The target is a bacterial DUF3795 domain-containing protein.

Target sequence: MEKMIAYCGIKCSECPAFLATQKDDDNERKKVAEMWSKQFNAEIKPEDINCDGCLTEGGRLVDYCRVCEIRKCAREKRVENCAHCDDYGCEKLNKFITNVPDAKATLEEIRKSL

Starting minibinder sequence: DKEMLEFLKKQSVSSLYQAYMMVKHVIKKRAEENGDEDYSEKQTDREMKKRMNRMIEIKKKLNQ

Computed backbone of the complex, before any changes:
Amino acid sequence: MEKMIAYCGIKCSECPAFLATQKDDDNERKKVAEMWSKQFNAEIKPEDINCDGCLTEGGRLVDYCRVCEIRKCAREKRVENCAHCDDYGCEKLNKFITNVPDAKATLEEIRKSL
Amino acid sequence: DKEMLEFLKKQSVSSLYQAYMMVKHVIKKRAEENGDEDYSEKQTDREMKKRMNRMIEIKKKLNQ
């Protein structure tokens, strides 16, 4: 598992929440929670930092992933990620990747190699 | 804050977006659990997105 690419093109291997969960390291969870609390002026607790990635079948998902329309669509169509989808460039994906250029670049690179 | 800036420096834009989504959802969940009648999903989304964009701008300055 050298890279973990979400359905939407995010590299989970670069995400602090995924990394803290993969290590099962409560000190890392505390650090991520503290930093995100400062960044967003919110109270994020270590128990909120649990994510096994959106590709997981029975792992721990952040609550957002349970309702994510991109994840739901990709799983329903049984594609590895949105780069493999015949409807690539749909509205739900485009709304997301407009704000996340590195995820867009990842999906474009994958599509080039198909 | 020196420690937060070092964290932000290593943080990708993708992970900032994931943080924005998770923080927004945590705030919503807690407002629902507490019966917070002043909670607005639209206002929370605007504020958290604004903070994400500010972090992106600070990150750009750190790379100069």
């Amino acid at each position: 598992m050298e890279k973990m690419i979400a359905y939407c093109g995010i590299k989970c291997s670069e995400c602090p929440a995924f990394l803290a969960t993969q290590k099962d390291d409560d000190n890392e969870r505390k650090k991520v929670a503290e930093m995100w609390s400062k960044q967003f002026n919110a109270e994020i607790k270590p128990e909120d930092i649990n994510c096994d990635g959106c590709l997981t079948e029975g792992g721990r998902l952040v609550d957002y992933c349970r309702v994510c329309e991109i994840r739901k669509c990709a799983r329903e169509k049984r594609v590895e990620n949105c780069a493999h989808c015949d409807d690539y460039g749909c509205e739900k994906l485009n709304k997301f990747i407009t704000n996340v250029p590195d995820a867009k670049a990842t999906l474009e690179e994958i599509r080039k190699s198909l | 804050d020196k420690e937060m800036l070092e964290f932000l420096k290593k943080q990708s834009v993708s992970s900032l977006y994931q943080a924005y989504m998770m923080v927004k959802h945590v705030i919503k969940k807690r407002a629902e659990e507490n019966g917070d009648e002043d909670y607005s999903e639209k206002q929370t989304d605007r504020e958290m997105k604004k903070r994400m964009n500010r972090m992106i701008e600070i990150k750009k300055k750190l790379n100069q």

Every structure and outcome here is a computed prediction, not a laboratory measurement.

Binding-wise, the mutant combining M4L, D38N and S40D is predicted to be about unchanged. In the binder's first helix, Met4 lies against target Met35 and Gln39, while leucine keeps Met35 and trades Gln39 for Lys38. One medium-sized hydrophobic side chain seems able to stand in for another here. The two loop swaps make no lasting contact with the target, and the starting design remains the parent sequence.

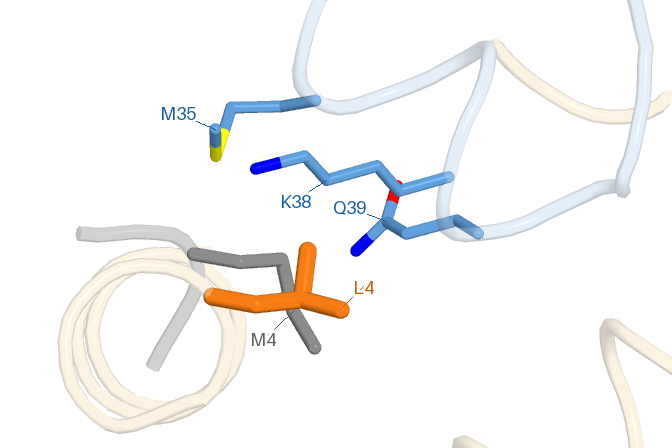
M4L is shown with the old side chain in gray, the new one in orange, and target Met35, Lys38 and Gln39 in blue. These views use one predicted model apiece and draw its polar contacts as dashes; the text goes by what most predictions agree on, which may be fewer bonds.

With Y20A, Q43E and E57A, the modelled interface is likely about as good as that of the parent sequence. Binder position 20, in the second helix, still touches target Phe40 as alanine, which suggests that the tyrosine ring is dispensable in this setting. Positions 43 and 57, in the third helix, engage the target neither before nor after. None of the swaps is kept.

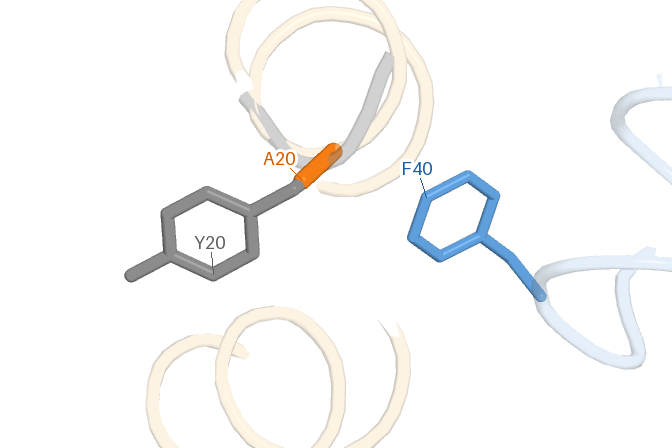
Y20A is shown beside target Phe40.

Together, F7Y, S14Y and Y17T probably impair predicted binding. Binder Tyr17 rests on target Phe96, Asn99 and Val100, whereas threonine only grazes Ile10 and Val100. The binder's new Tyr7 hydrogen-bonds to target Trp36 but leaves Pro16, and its Tyr14 adds contacts that include a hydrogen bond to target Thr106. These gains may fail to repay the lost aromatic packing, though no single swap can be blamed.

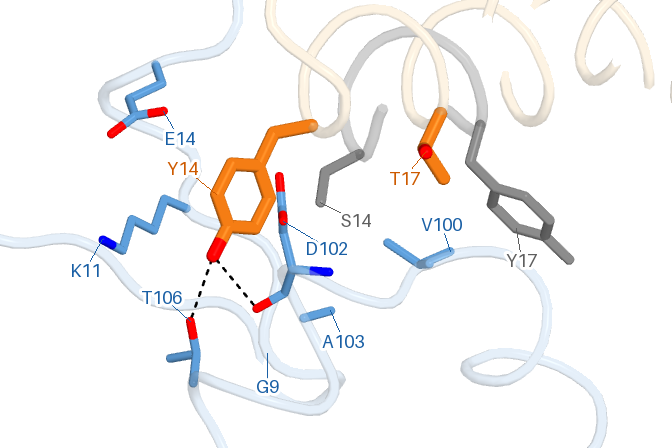
S14Y and Y17T are shown with target residues including Lys11, Val100, Asp102 and Thr106.

The computed outcome of M4I, Y17S and A19W is a less stable complex. Serine at binder position 17 hydrogen-bonds to the backbone of target Asn99 but no longer reaches Phe96. Binder Ala19 sits against target Trp36 and Phe40, while the much larger tryptophan meets Ala17, Trp36 and Ile49. Binder Ile4 touches only target Lys38. Both the missing ring at 17 and the added bulk at 19 are plausible costs.

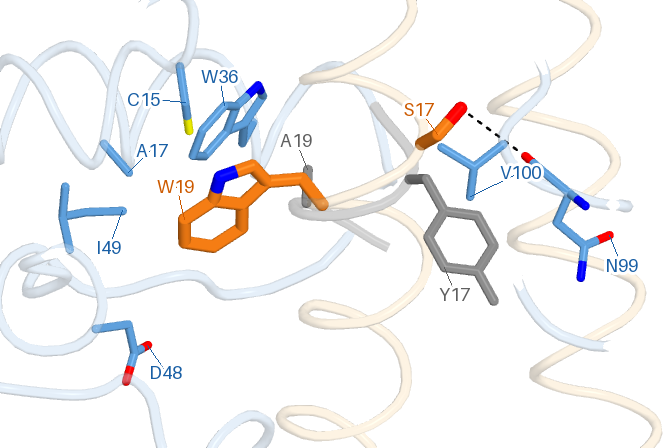
A19W and Y17S are shown with target residues including Ala17, Trp36, Ile49, Asn99 and Val100.

In predicted binding, the M4G, L8A and L16V mutant is impaired. Glycine gives up most of binder Met4's contact with target Met35 and Gln39. Binder positions 8 and 16 only skim the target around Gln39 and Phe40, before and after. Lost packing may explain the result, as may glycine's tendency to loosen a helix. The parent sequence is still the starting design.

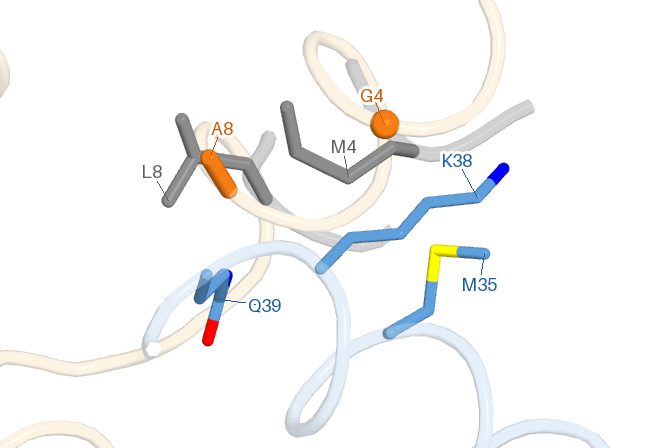
M4G and L8A are shown near target Met35, Lys38 and Gln39.

The modelled interface with Q18F is likely better than that of the parent sequence. In the binder's second helix, Gln18 touches target Ile10 and Cys15. Phenylalanine keeps Cys15 and reaches target Trp36, Val62 and Cys65, a largely nonpolar group that presumably suits an aromatic ring better than a polar amide. Because the swap comes alone, the gain belongs to it, and Q18F enters the parent sequence.

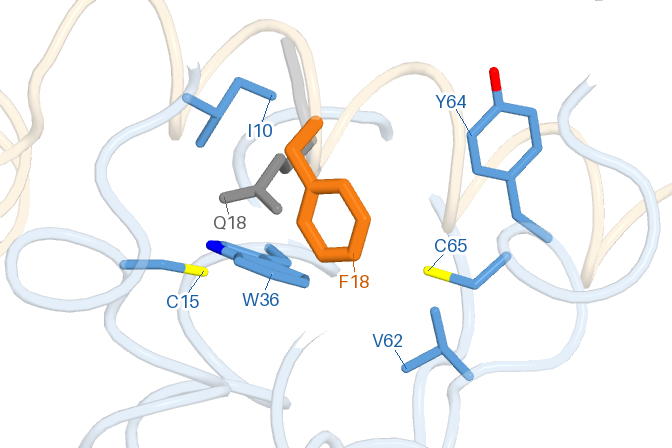
Q18F is shown among target Ile10, Cys15, Trp36, Val62, Tyr64 and Cys65.

Combining Q11N, H25M and R51Y is expected to impair binding. Binder Gln11, in a loop, hydrogen-bonds to target Gln39, while the shorter asparagine lies against Pro16 instead. Tyrosine at binder position 51 keeps target Phe40 and Asn41 but lacks arginine's hydrogen bond to the Gln39 backbone. Methionine at 25 keeps target Asp63 and Tyr64 but loses Val67. Several small losses may be adding up.

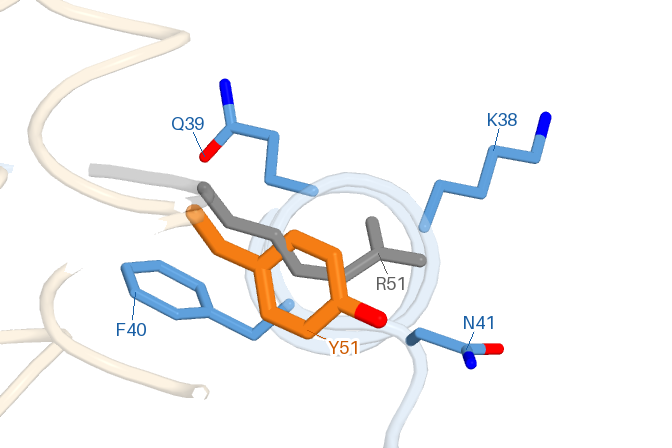
R51Y is shown beside target Lys38, Gln39, Phe40 and Asn41.

The predicted effect of L16F, Y17W and R51V is to destabilize the complex. Tryptophan at binder position 17 hydrogen-bonds to the backbone of target Asn99 but loses Phe96, so a larger ring does not reproduce tyrosine's fit. Binder Val51 retains only target Phe40, giving up Asn41 and the Gln39 backbone. Binder Phe16 adds contact with target Gln39, apparently too little to compensate.

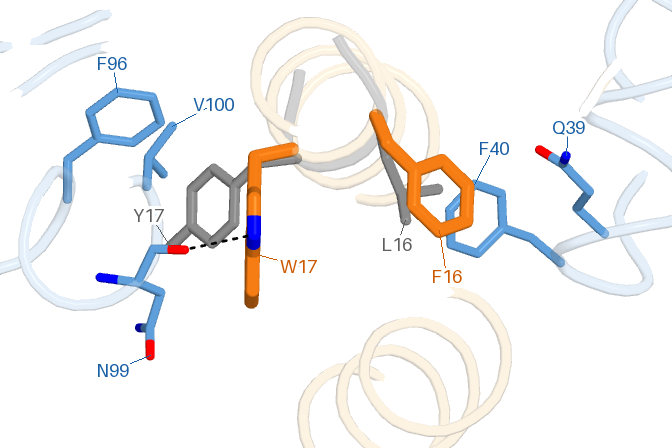
Y17W and L16F are shown with target Gln39, Phe40, Phe96, Asn99 and Val100.

As for binding, the E57R mutant is computed to be essentially unchanged. Neither glutamate nor arginine at this site in the binder's third helix holds a contact with the target, which probably explains why reversing the charge matters so little. The parent sequence still carries only Q18F.

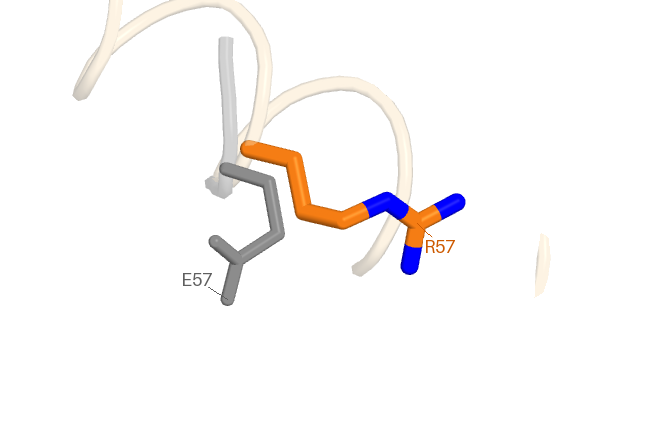
E57R is shown with no target residue close enough to draw.

With F18Q, E33K and Q43E, the predicted interface is likely worse than that of the parent sequence. Glutamine at binder position 18 returns to target Ile10 and Cys15, abandoning Trp36, Val62 and Cys65. The other two sites have no stable target contact in either form. Their swaps could still matter, but the earlier gain from Q18F alone points to loss of the ring as the main cause.

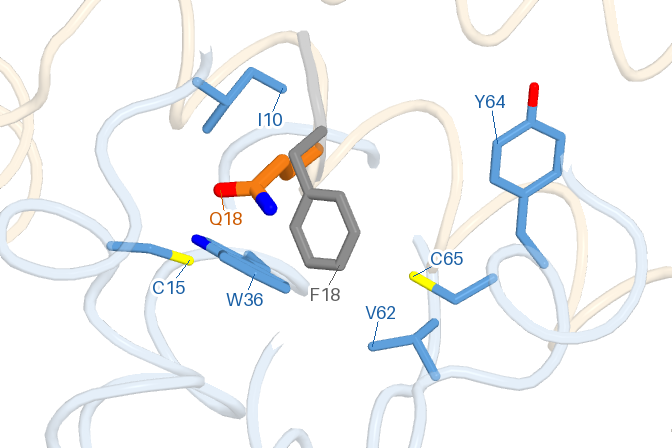
F18Q is shown among target Ile10, Cys15, Trp36, Val62, Tyr64 and Cys65.

S14A, V26L and E57R together probably improve modelled binding. At position 14 in the binder's second helix, alanine loses serine's side-chain hydrogen bond to target Asp102 but keeps the backbone one, along with the Ile10 contact. Leucine at 26 lies against target Asp48, where valine met Ile44. Binder Arg57 remains out of contact and was neutral alone, so the gain more likely comes from one or both of the others. Alanine and leucine favor helices more than the residues they replace, which may help. All three swaps join the parent sequence.

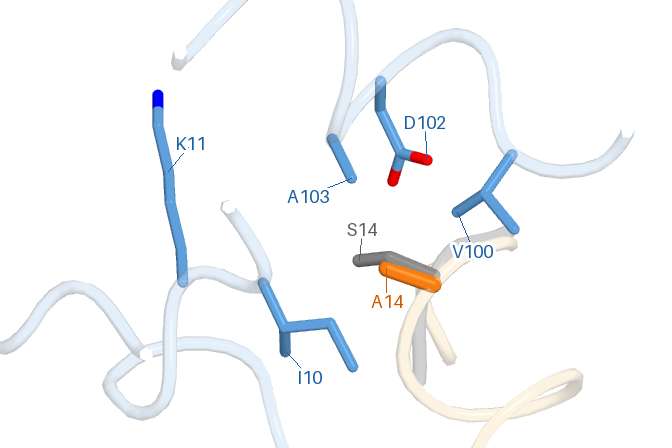
S14A is shown with target Ile10, Lys11, Val100, Asp102 and Ala103.

The computed outcome of A19R, M21R and K29A is a greatly destabilized complex. Alanine removes the salt bridge from binder Lys29 to target Asp63. Binder Arg19 puts a charge against target Trp36 and Phe40, where a small nonpolar residue sat. Binder Arg21 keeps methionine's contact with target Tyr64, hydrogen-bonds to it and reaches Phe96. Partly burying two charges while losing a salt bridge could account for the large drop, although the shares cannot be separated.

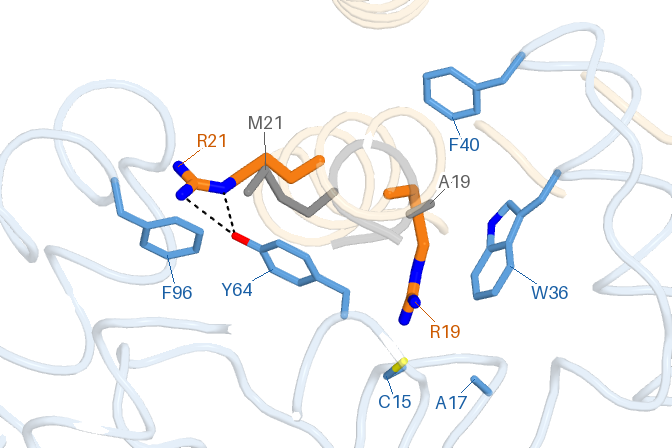
A19R and M21R are shown with target residues including Trp36, Phe40, Tyr64 and Phe96.

Binding-wise, the D38N, N53F and I58L mutant is predicted to be improved. In the binder's third helix, Asn53 has no lasting target contact, whereas phenylalanine reaches target Asn99. Binder Phe18 also regains target Trp36, a contact that had lapsed in the parent sequence. Positions 38 and 58 stay off the interface. The added ring is the most direct explanation, but it is not tested alone, and all three swaps are carried forward.

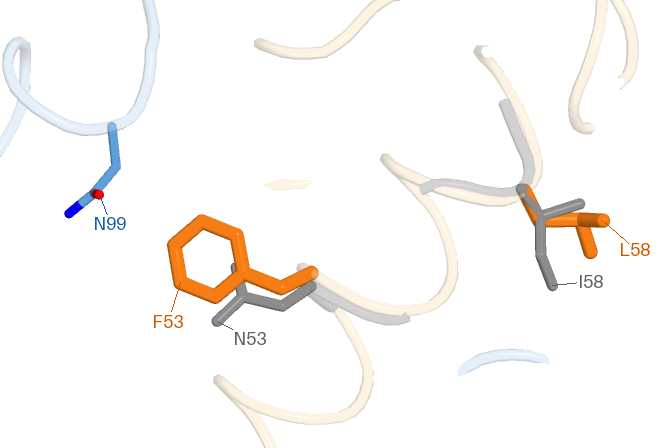
N53F and I58L are shown with target Asn99.

The modelled interface with Y20V is likely worse than that of the parent sequence. Valine still touches target Phe40, while binder Met52 loses its contact with that ring. The same happened in the neutral mutant containing Y20A, so the contacts do not explain the difference. Valine's beta-branched side chain may suit the helix less well than alanine or tyrosine, or the intervening swaps may have changed what the site tolerates.

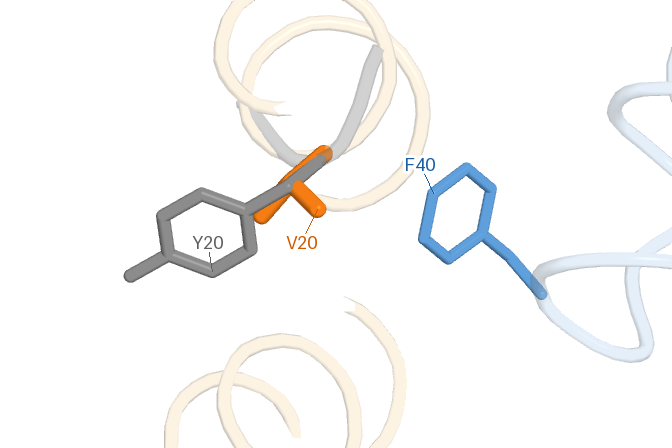
Y20V is shown beside target Phe40.

L8S, Y17M and R51N are together expected to weaken binding. Methionine at binder position 17 keeps target Phe96 and Val100 but loses Asn99. Asparagine at 51 hydrogen-bonds to the backbone of target Phe40 but no longer reaches Asn41. Serine at 8 gains a hydrogen bond to target Gln39, which leucine only brushed. Again, new polar contacts appear not to offset reduced packing.

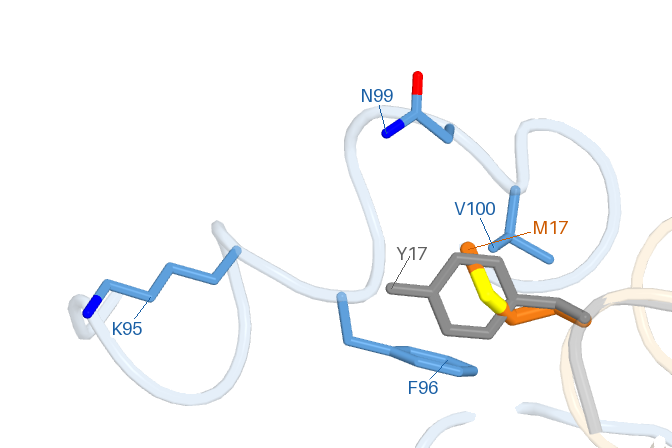
Y17M is shown with target Lys95, Phe96, Asn99 and Val100.

The predicted effect of M55I is to destabilize the complex. Both side chains meet target Gln39 from the binder's third helix. Binder Met52 loses target Phe40, while binder Leu16 gains it and Phe7 gains target Gln39, so the contacts give no clear reason. As with Y20V, a beta-branched residue may sit poorly in the helix.

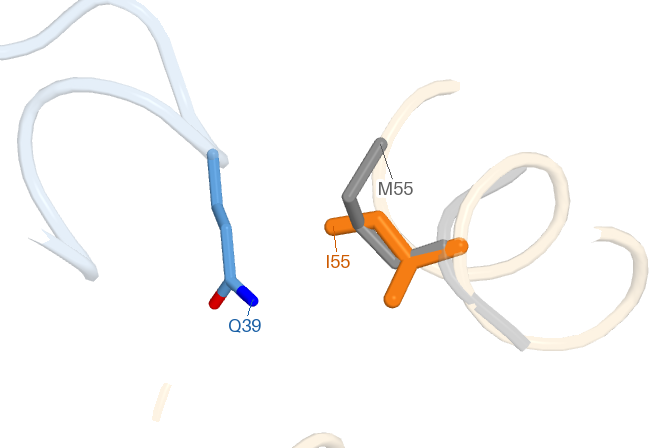
M55I is shown beside target Gln39.

In computed binding, the F18L, K29Q and R51Y mutant is severely impaired. Leucine at binder position 18 only grazes target Cys15 and Val62, and misses Trp36 and Cys65. Glutamine at 29 reduces the salt bridge with target Asp63 to a hydrogen bond. Tyrosine at 51 keeps target Phe40 and Asn41 and hydrogen-bonds to the latter. An underfilled nonpolar site and a lost charge pair are the likeliest causes, though neither is isolated.

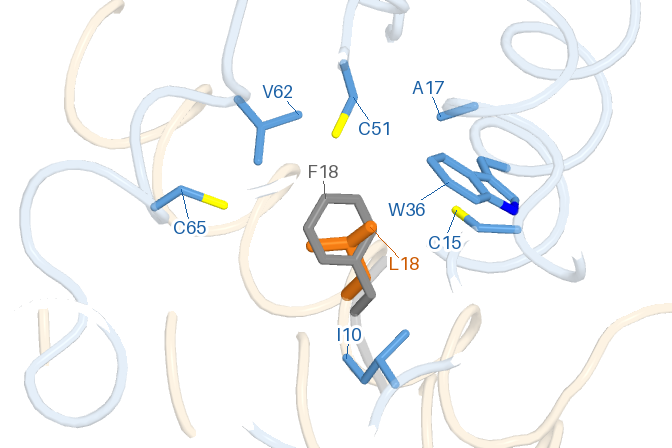
F18L is shown among target residues including Cys15, Trp36, Val62 and Cys65.

The best design overall carries S14A, Q18F, V26L, D38N, N53F, E57R and I58L. It is predicted to bind far better than the starting design, and its interface is modelled with confidence.

Final sequence: DKEMLEFLKKQSVASLYFAYMMVKHLIKKRAEENGDENYSEKQTDREMKKRMFRMIRLKKKLNQ

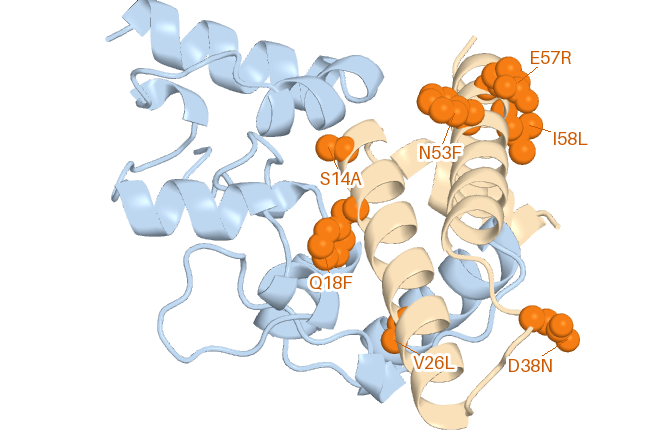
The whole final complex is shown with the target in pale blue, the binder in pale orange, and side chains that differ from the start as orange spheres.

The predictions favor a binder whose second helix lays nonpolar side chains across the target's aromatic surface. The clearest preference is for phenylalanine at binder position 18, against target Cys15, Trp36, Val62 and Cys65; neither glutamine nor leucine reproduces that fit. Next to it, binder Tyr17 spans target Phe96, Asn99 and Val100, and every mutant replacing it fares worse, though always alongside other swaps. Combined swaps also support a small residue at binder position 19 against target Trp36 and Phe40, an uncharged one such as methionine at 21 against target Tyr64, and lysine at 29 to pair with target Asp63. Both of the largest predicted losses remove that salt bridge.

Around this core, the favored binder keeps Met4 and Phe7 on target Met35, Gln11 and Met55 on target Gln39, and Arg51 on target Phe40 and Asn41. Its Ala14, Leu26 and Phe53 arrive in improved mutants, without individual proof of benefit. The predictions argue against beta-branched swaps at binder positions 20 and 55, bulk or charge at 19, and giving up aromatic packing for extra hydrogen bonds. Changing charge away from the interface, as at binder position 57, is expected to do little.